# Reading a nanobody interface on the HigA antitoxin

The surface this nanobody covers is mostly helical, a patch of leucine, isoleucine and methionine side chains bordered by loops and charged residues. It belongs to a bacterial addiction module antidote protein of the HigA family. Every structure and outcome here comes from computation, and none has been measured.

Target sequence: MIHEPLHPGEIIKELCINATGLTVTQVAKKLGVDRTTFSRLINGHAGISPEMAVRLSIALETPAAMWMNLQRDFDLYKAEKRRKKLRVEKITQAAA

Starting nanobody: EVQLVESGGGLVQAGGSLRLSCVASGITFRLDFMAWYRQPPGNERDWVATIVLGRTAYADSVKGRFTVSRDNAKNTLYLQMNSLEPEDTATYYCWDTLQKIWGQGTLVTVSS

Predicted complex (target, then binder):
């Protein structure tokens, strides 16, 4: 069985929780965010905002751009799966 | 303790290709959380690419030209670099995101 693509929150959970042994509450405090905010992030119910990417970059010593690129690629992948269902016309200049 | 050794650097003409290797040694390591950085002469170390839990991310300057991959049987991380430009000249380092360990680096020089 082919596994589904990982939500970026699963990567965060592995680096912050599984690899460290810290609790969700402890990590949320270190990130300076509400426990609920962090819980939603690692459970895939919220995406990585630019502010969160910076917080993660400080806490995990990773590039903020890495987090934004992971989130962008995930979001684009999901949006592109719906390409044929979008009702969109090309924007062209008006005829002269 | 994990040790990282890069290899595969050298002199290459613009438009050429190189594959860098990073061999991990030690009793505990995971290739699931690895990255490549580079340090151009006289500049700060810049992020190049990351592989985490099978997902990859690339700096905009290298996306489409560089590919990170791994071979778990050989405990080796790779960076395939294609369409090389003089601006890619740097010392390339692998980084273990979990252990926060740098390799010693391998020099890539791209001539015009």
């Amino acid at each position: 069985m082919i596994h589904e693509p990982l939500h970026p929150g699963e990567i965060i959970k592995e680096l912050c929780i599984n690899a460290t042994g810290l609790t969700v509450t402890q990590v949320a405090k270190k990130l300076g965010v509400d426990r609920t905010t962090f819980s939603r992030l690692i459970n895939g119910h919220a995406g990585i905002s630019p502010e969160m990417a910076v917080r993660l970059s400080i806490a995990l010593e990773t590039p903020a751009a890495m987090w934004m690129n992971l989130q962008r690629d995930f979001d684009l992948y999901k949006a592109e799966k719906r390409r044929k269902k979008l009702r969109v016309e090309k924007i062209t200049q008006a005829a002269a | 303790e994990v040790q990282l050794v890069e290899s595969g650097g050298g002199l290459v003409q613009a438009g050429g290709s190189l594959r860098l290797s990073c061999v991990a040694s030690g009793i505990t390591f995971r290739l699931d959380f690895m990255a490549w950085y580079r340090q151009p002469p006289g500049n700060e170390r810049d992020w190049v690419a990351t592989i985490v839990l099978g997902r990859t991310a690339y700096a905009d300057s290298v996306k489409g030209r560089f590919t990170v991959s791994r071979d778990n049987a050989k405990n080796t991380l790779y960076l395939q670099m294609n369409s090389l430009e003089p601006e890619d000249t740097a010392t390339y380092y692998c980084w273990d995101t979990l252990q926060k360990i740098w390799g010693q680096g391998t020099l890539v020089t791209v001539s015009s």

Numbering runs sequentially along each chain, without an antibody numbering scheme. At the start, the binder's CDR2 loop lies across target L6, I11, M66 and L70. Binder F33 meets target E14 and L15, framework W47 rests on target P63, A65 and M66, and CDR3 reaches target L15 and E61.

Each variant is made from the best design so far, the incumbent, and compared with it. Mutations always refer to the binder.

## R30I

Does the R30I variant bind the target less well than the starting design?

Prediction: Yes, far less well. Neither arginine nor isoleucine holds a steady target contact at this CDR1 position, so the contacts do not explain the decline. The starting design remains the incumbent.

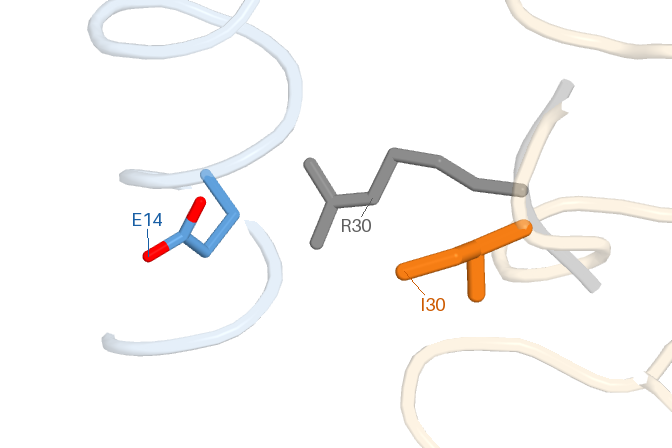
R30I near target E14, with the old side chain in gray, the new one in orange and target residues in blue. In every panel, a dashed line is a polar contact in that particular model; only those that persist from model to model count as bonds in the text.

## T56V

Would T56V help or hurt the interaction?

Prediction: Neither, really. In CDR2, threonine grazes target L70 and D73, while the similarly shaped valine grazes only D73. The hydroxyl appears to contribute little, and the mutation is left behind.

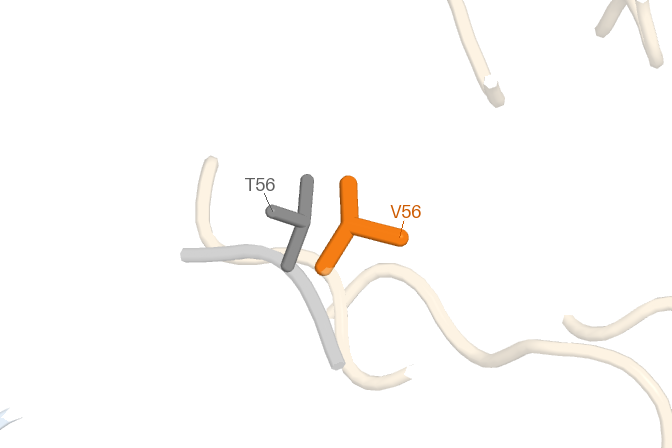
T56V, with no target residue close enough to be drawn.

## A57V

Would the A57V variant be preferred over the incumbent for engaging the target?

Prediction: Yes, it binds better. Alanine at this CDR2 position sits against target M66 and L70, whereas valine meets N69 and L70. Its extra methyl groups plausibly fill the space along the helix more snugly. This variant becomes the incumbent.

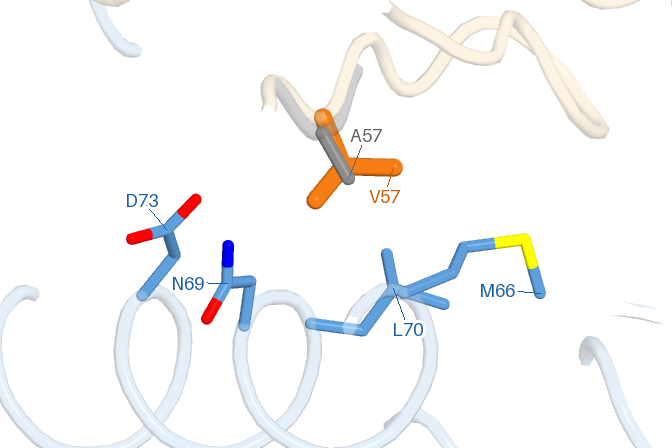
A57V beside target M66, N69, L70 and D73.

## L98H

Should we expect L98H to boost binding?

Prediction: Yes, a boost is likely. Leucine in CDR3 rests against target L15, which histidine only brushes, while binder R55 settles back against target I11. The looser local contact does not explain the gain, so the benefit may be indirect. H98 is carried forward with V57.

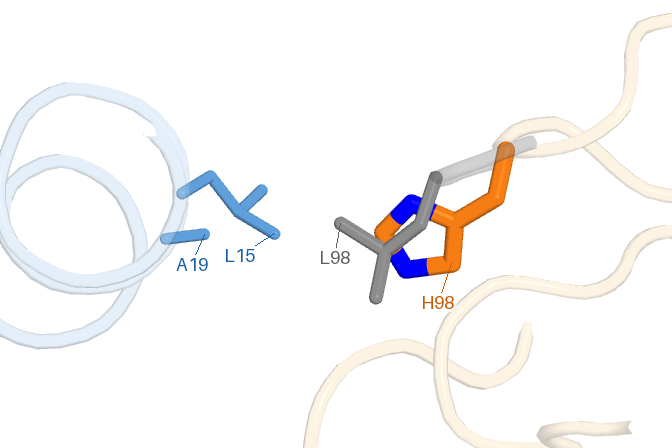
L98H beside target L15 and A19.

## V57F

Would the V57F variant be a stronger or a weaker candidate for binding?

Prediction: Much weaker, it seems. Phenylalanine keeps valine's contact with target L70 but gives up N69. Binder V52 also loses target I11, and binder R55 loses both I11 and L70. The ring is probably too large for this space and displaces its CDR2 neighbors. Valine stays.

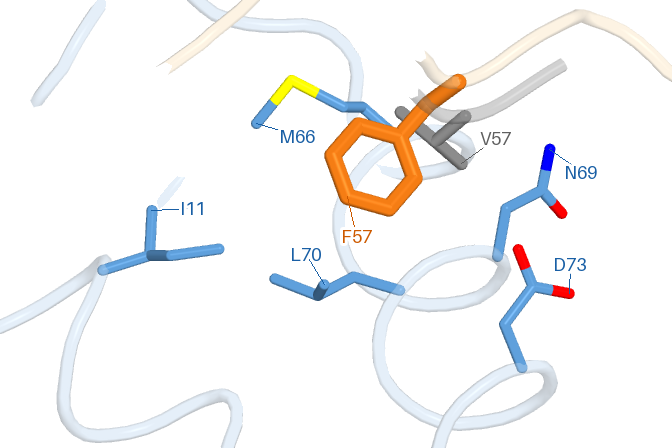
V57F among target I11, M66, N69, L70 and D73.

## G54R/R55Q

Does G54R/R55Q reduce the binder's affinity?

Prediction: No, affinity seems to increase. Glycine 54 has no stable contact, but arginine there lies against target L6 and hydrogen-bonds to the backbone of target E4. Next door in CDR2, glutamine preserves what R55 does, packing against target P5, I11 and L70 and hydrogen-bonding to the L6 backbone.

The pair extends the binder's reach along the target's N-terminal loop, though neither mutation can be credited alone. Both join the incumbent.

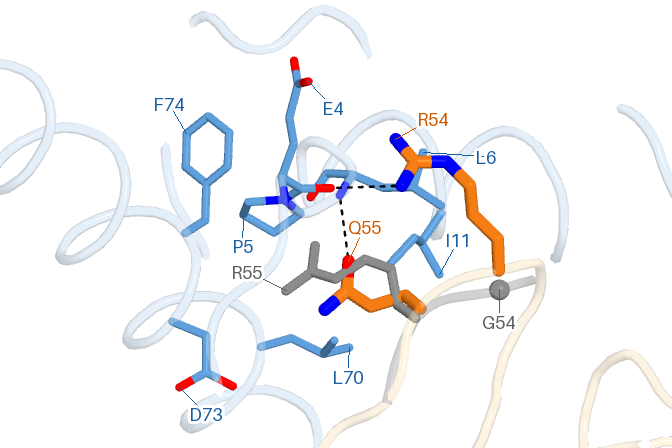
G54R/R55Q with target E4, P5, L6, I11, L70, D73 and F74.

## R54T/H98R

Does the R54T/H98R variant bind less well than the incumbent?

Prediction: No, about as well. Threonine 54 gives up the hydrogen bond to target E4 and only skims L6. Arginine 98 touches target L15 lightly, as histidine does, and also grazes A19. Both positions look tolerant, although opposing effects could cancel. Neither mutation is kept.

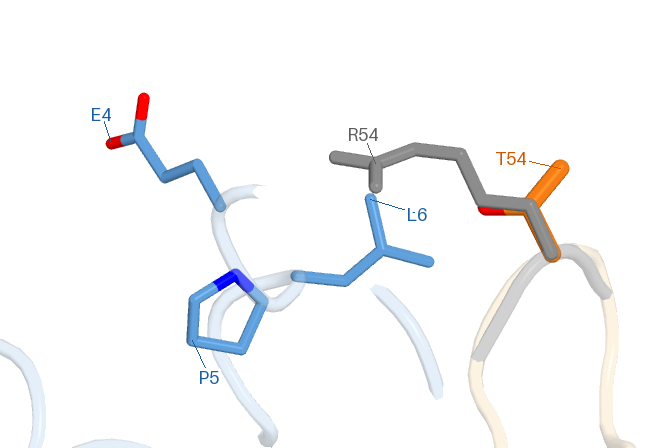
The R54T mutation of this pair, beside target E4, P5 and L6.

## R54Y

Would R54Y help or hurt the interaction?

Prediction: Neither. Tyrosine still lies against target L6 but lacks arginine's hydrogen bond to the E4 backbone. This single mutation suggests that both the bond and the positive charge are dispensable. The incumbent stands.

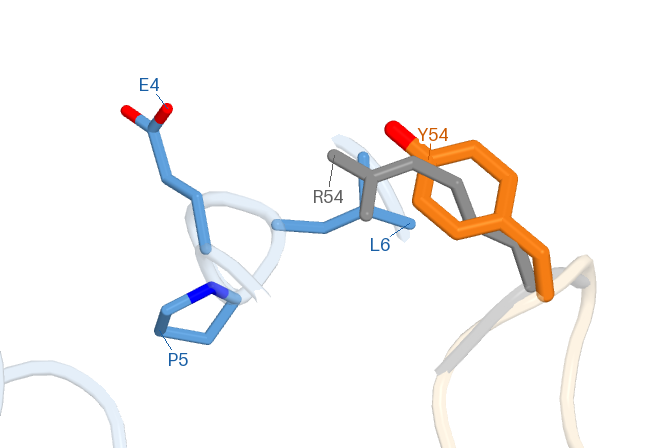
R54Y beside target E4, P5 and L6.

## R54K

Would the R54K variant be preferred for engaging the target?

Prediction: No; neither design binds better. Lysine retains the charge and the contact with target L6, and it too loses the bond to E4. Quite different side chains can apparently cover this leucine. Arginine remains.

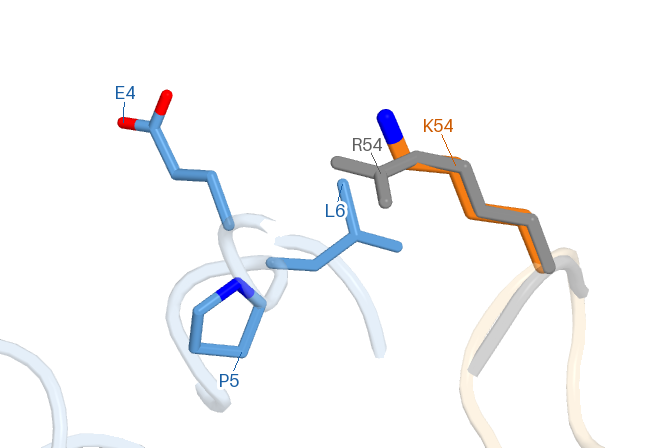
R54K beside target E4, P5 and L6.

## A59G

Should we expect A59G to boost binding?

Prediction: No, expect little change. Alanine and glycine both make only glancing contact with target N69 from this end of CDR2, so the methyl group probably does little at the interface. The incumbent is unchanged.

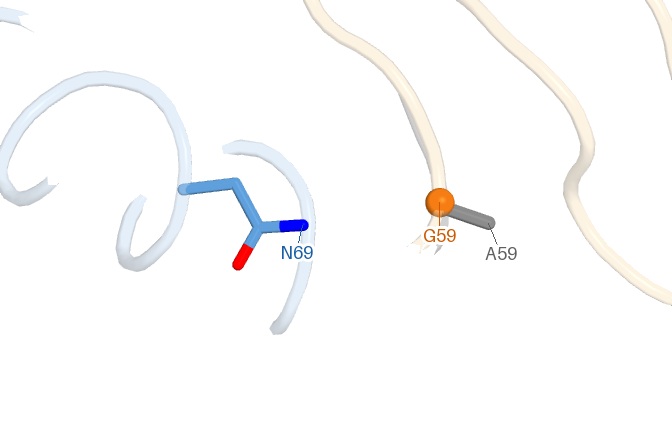
A59G beside target N69.

## W95D

Would the W95D variant be a stronger or a weaker candidate?

Prediction: Neither; it seems equivalent. Tryptophan at the base of CDR3 just reaches target E61, and aspartate makes no lasting contact. Binder K100 trades its salt bridge with E61 for a hydrogen bond to that residue's backbone. This edge seems able to rearrange at little cost, but the mutation is not adopted.

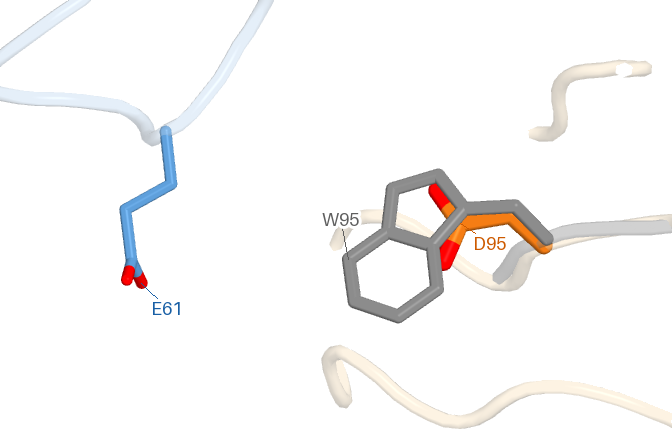
W95D near target E61.

## F33W/T50R

Does F33W/T50R reduce affinity?

Prediction: Yes, affinity seems to fall sharply. In CDR1, F33 nestles against target L15, T62 and M66, while tryptophan keeps L15 and reaches A19 instead. In CDR2, arginine contacts target M66 as threonine does. Binder V57 gains M66, but packing is lost between binder Y37 and target P63, binder W47 and target A65, and binder K100 and target E61.

Extra bulk may pry the surfaces apart, and a charge beside methionine may be costly. The two effects cannot be separated, and both mutations are dropped.

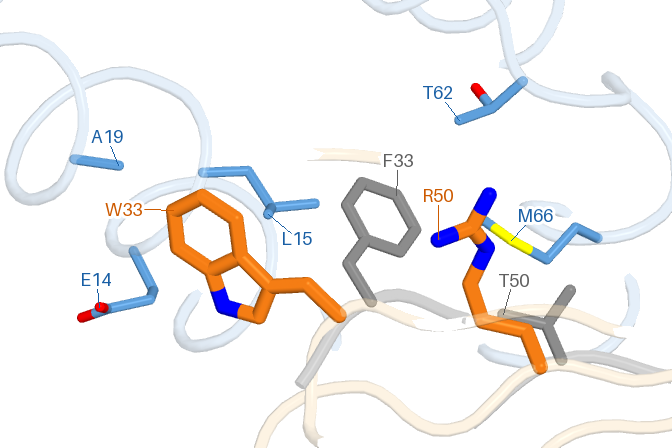
F33W/T50R with target E14, L15, A19, T62 and M66.

## T50P/W95Y

Does the T50P/W95Y variant bind less well than the incumbent?

Prediction: Yes, much less well. The mutated positions keep their partners, with proline against target M66 and tyrosine grazing target E61, but their neighbors shift. Binder F33 moves from target T62 to E14, binder V52 moves from target L15 to M66, and binder W47 loses M66. Binder R30 gains a salt bridge with target E14.

Proline can disrupt a β-strand, and position 95 tolerates aspartate, so T50P is the likelier cause, though it is not tested alone. The incumbent holds.

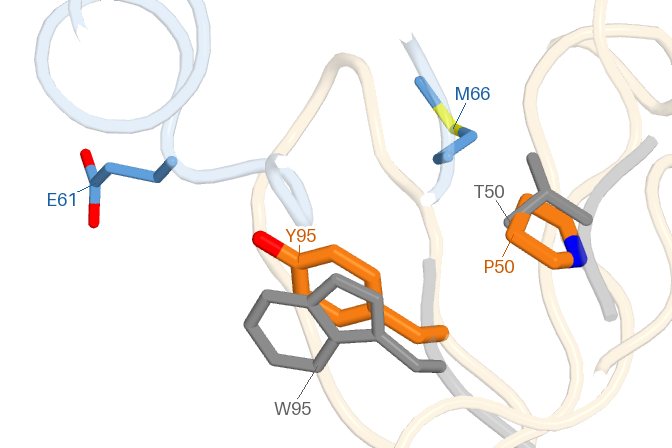
T50P/W95Y beside target E61 and M66.

## Q55K

Would Q55K help or hurt the interaction?

Prediction: Hurt. Lysine keeps target I11 and L70 but loses glutamine's contact with P5 and its hydrogen bond to the L6 backbone. Binder L53 also leaves target L6, and binder R54 loses its bond to target E4. Lysine seems to loosen the whole tip of CDR2. Charge alone is an unlikely explanation, since arginine makes the same contacts here as glutamine. Q55 stays.

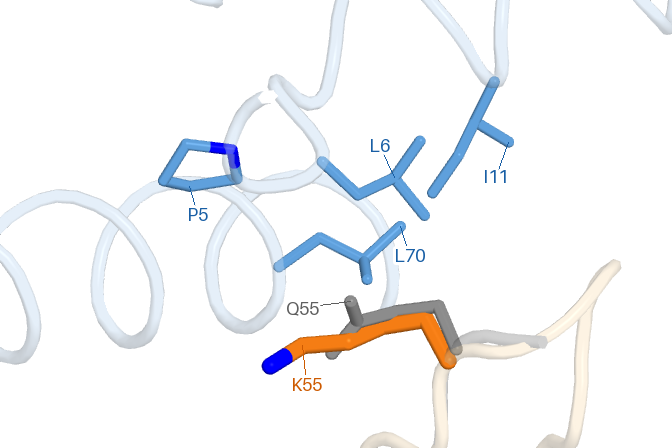
Q55K among target P5, L6, I11 and L70.

## K100R

Would the K100R variant be preferred for engaging the target?

Prediction: No; the two bind about equally. At this CDR3 position, both lysine and arginine lie against target E61 and form a salt bridge with it. Either long, positive side chain seems to suit the glutamate, and lysine is retained.

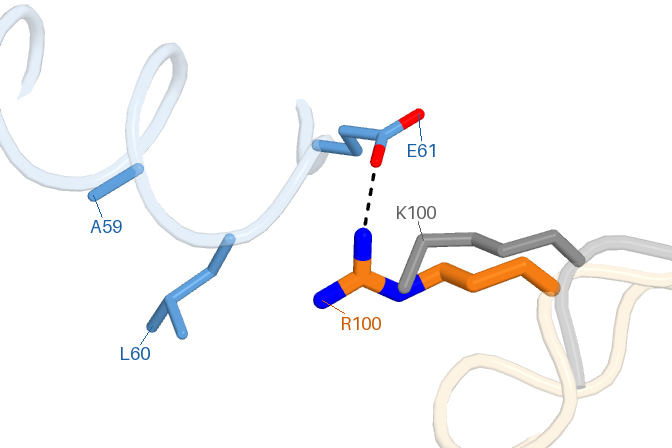
K100R beside target A59, L60 and E61.

## Q55S/V57N

Should we expect Q55S/V57N to boost binding?

Prediction: No, expect a steep decline. Serine only skims target L6, I11 and L70, losing glutamine's packing and hydrogen bond. Asparagine touches and hydrogen-bonds to target N69 but abandons valine's contact with L70. Binder D60 loses its hydrogen bond to target N69 and its salt bridge with R72. Binder F33 slides from target T62 to E14, and binder H98 gains target A19.

Together, these polar replacements probably leave the hydrophobic patch poorly covered, though their separate costs are unknown. Neither is kept.

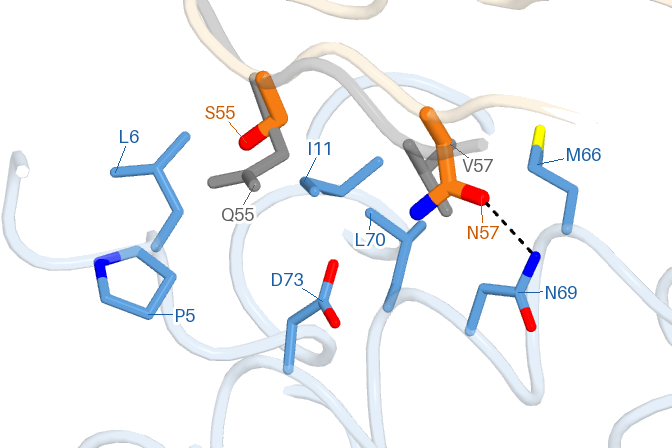
Q55S/V57N among target P5, L6, I11, M66, N69, L70 and D73.

## R54I/T56V

Would the R54I/T56V variant be a stronger or a weaker candidate?

Prediction: Neither; it seems comparable. Isoleucine covers target L6 without arginine's bond to E4, and position 56 has no steady contact before or after. Binder F33 exchanges target T62 for I11 and E14, and binder V57 gains target M66. Binder V52 loses target L15, and binder Q55 loses I11. These shifts may offset one another, and the incumbent stays.

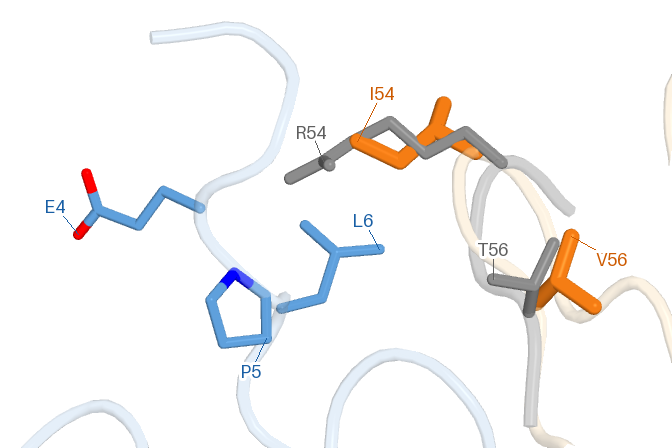
R54I/T56V with target E4, P5 and L6.

## V52N

Does V52N reduce affinity?

Prediction: No, affinity seems steady. Valine in CDR2 contacts target I11 and L15, while asparagine keeps only I11. Binder L53 loses target I11, binder F33 shifts from target T62 to E14, and binder V57 picks up target M66. Such repacking may accommodate the small polar residue. Valine is retained.

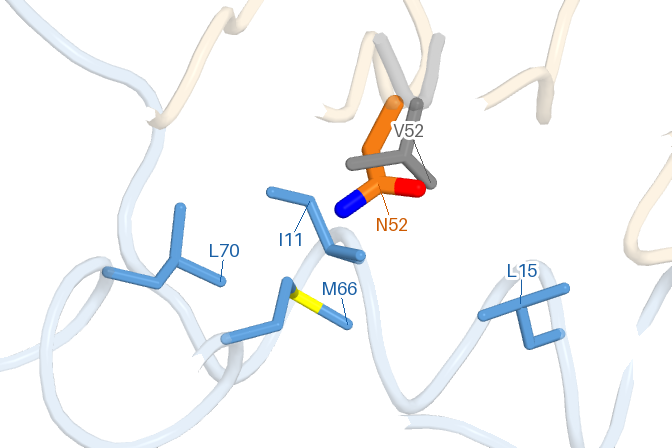
V52N among target I11, L15, M66 and L70.

## Q55M

Does the Q55M variant bind less well than the incumbent?

Prediction: No, just about as well. Methionine packs against target P5, L6 and I11, giving up glutamine's hydrogen bond and its contact with L70, which binder V52 takes over. Good nonpolar packing can apparently stand in for the bond. The incumbent is unchanged.

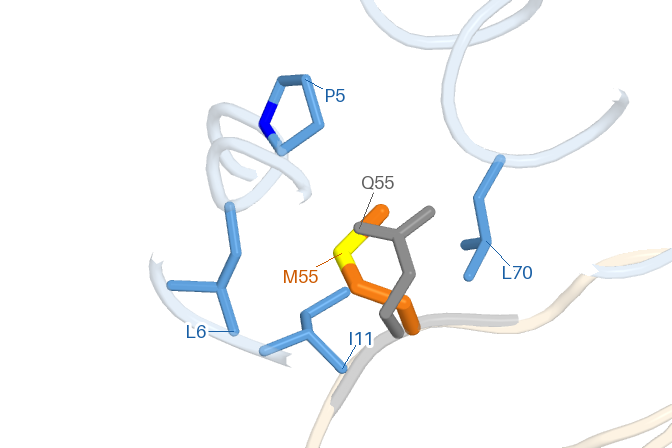
Q55M among target P5, L6, I11 and L70.

## What the target asks of a binder

The best design overall is G54R/R55Q/A57V/L98H. It has a confidently modelled interface and is predicted to bind far better than the starting nanobody.

Final sequence: EVQLVESGGGLVQAGGSLRLSCVASGITFRLDFMAWYRQPPGNERDWVATIVLRQTVYADSVKGRFTVSRDNAKNTLYLQMNSLEPEDTATYYCWDTHQKIWGQGTLVTVSS

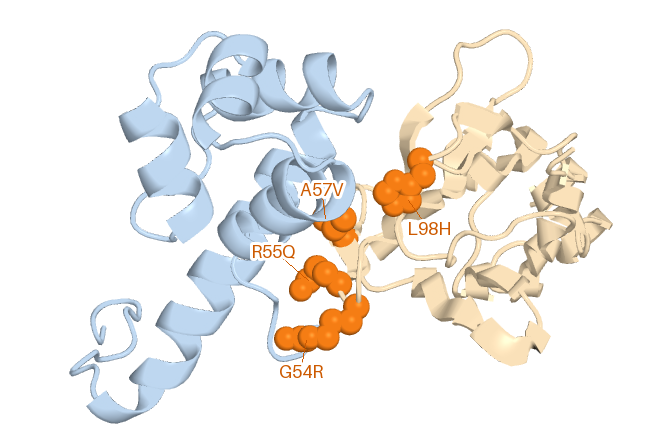
The final complex, with the target in pale blue, the binder in pale orange and side chains that differ from the start as orange spheres.

The predictions favor closely fitted coverage of target L6, I11, L15, M66 and L70. Binder position 57 does best with compact, nonpolar valine. Position 55 suits a long side chain that reaches target P5 and I11, either glutamine with its bond to the L6 backbone or methionine with its packing. Binder F33, Y37, W47 and T50 cover the region around target P63 and M66, while V52 and L53 meet I11.

Around this core, binder Y58 and D60 hydrogen-bond to target N69, and binder D60, K63 and K100 pair with target R72, D73 and E61, respectively. Position 100 accepts lysine or arginine, and position 54 accepts varied side chains beside target L6. Positions 52, 56, 59 and 95 tolerate the single mutations tried. Histidine is favored over leucine at 98, and arginine over isoleucine at 30, for reasons the contacts leave unclear.

The predictions argue against phenylalanine at 57, lysine at 55, and the pairs F33W/T50R, T50P/W95Y and Q55S/V57N. Taken together, they favor preserving the fit over the hydrophobic patch, because a new hydrogen bond or salt bridge does not appear to make up for disturbing it.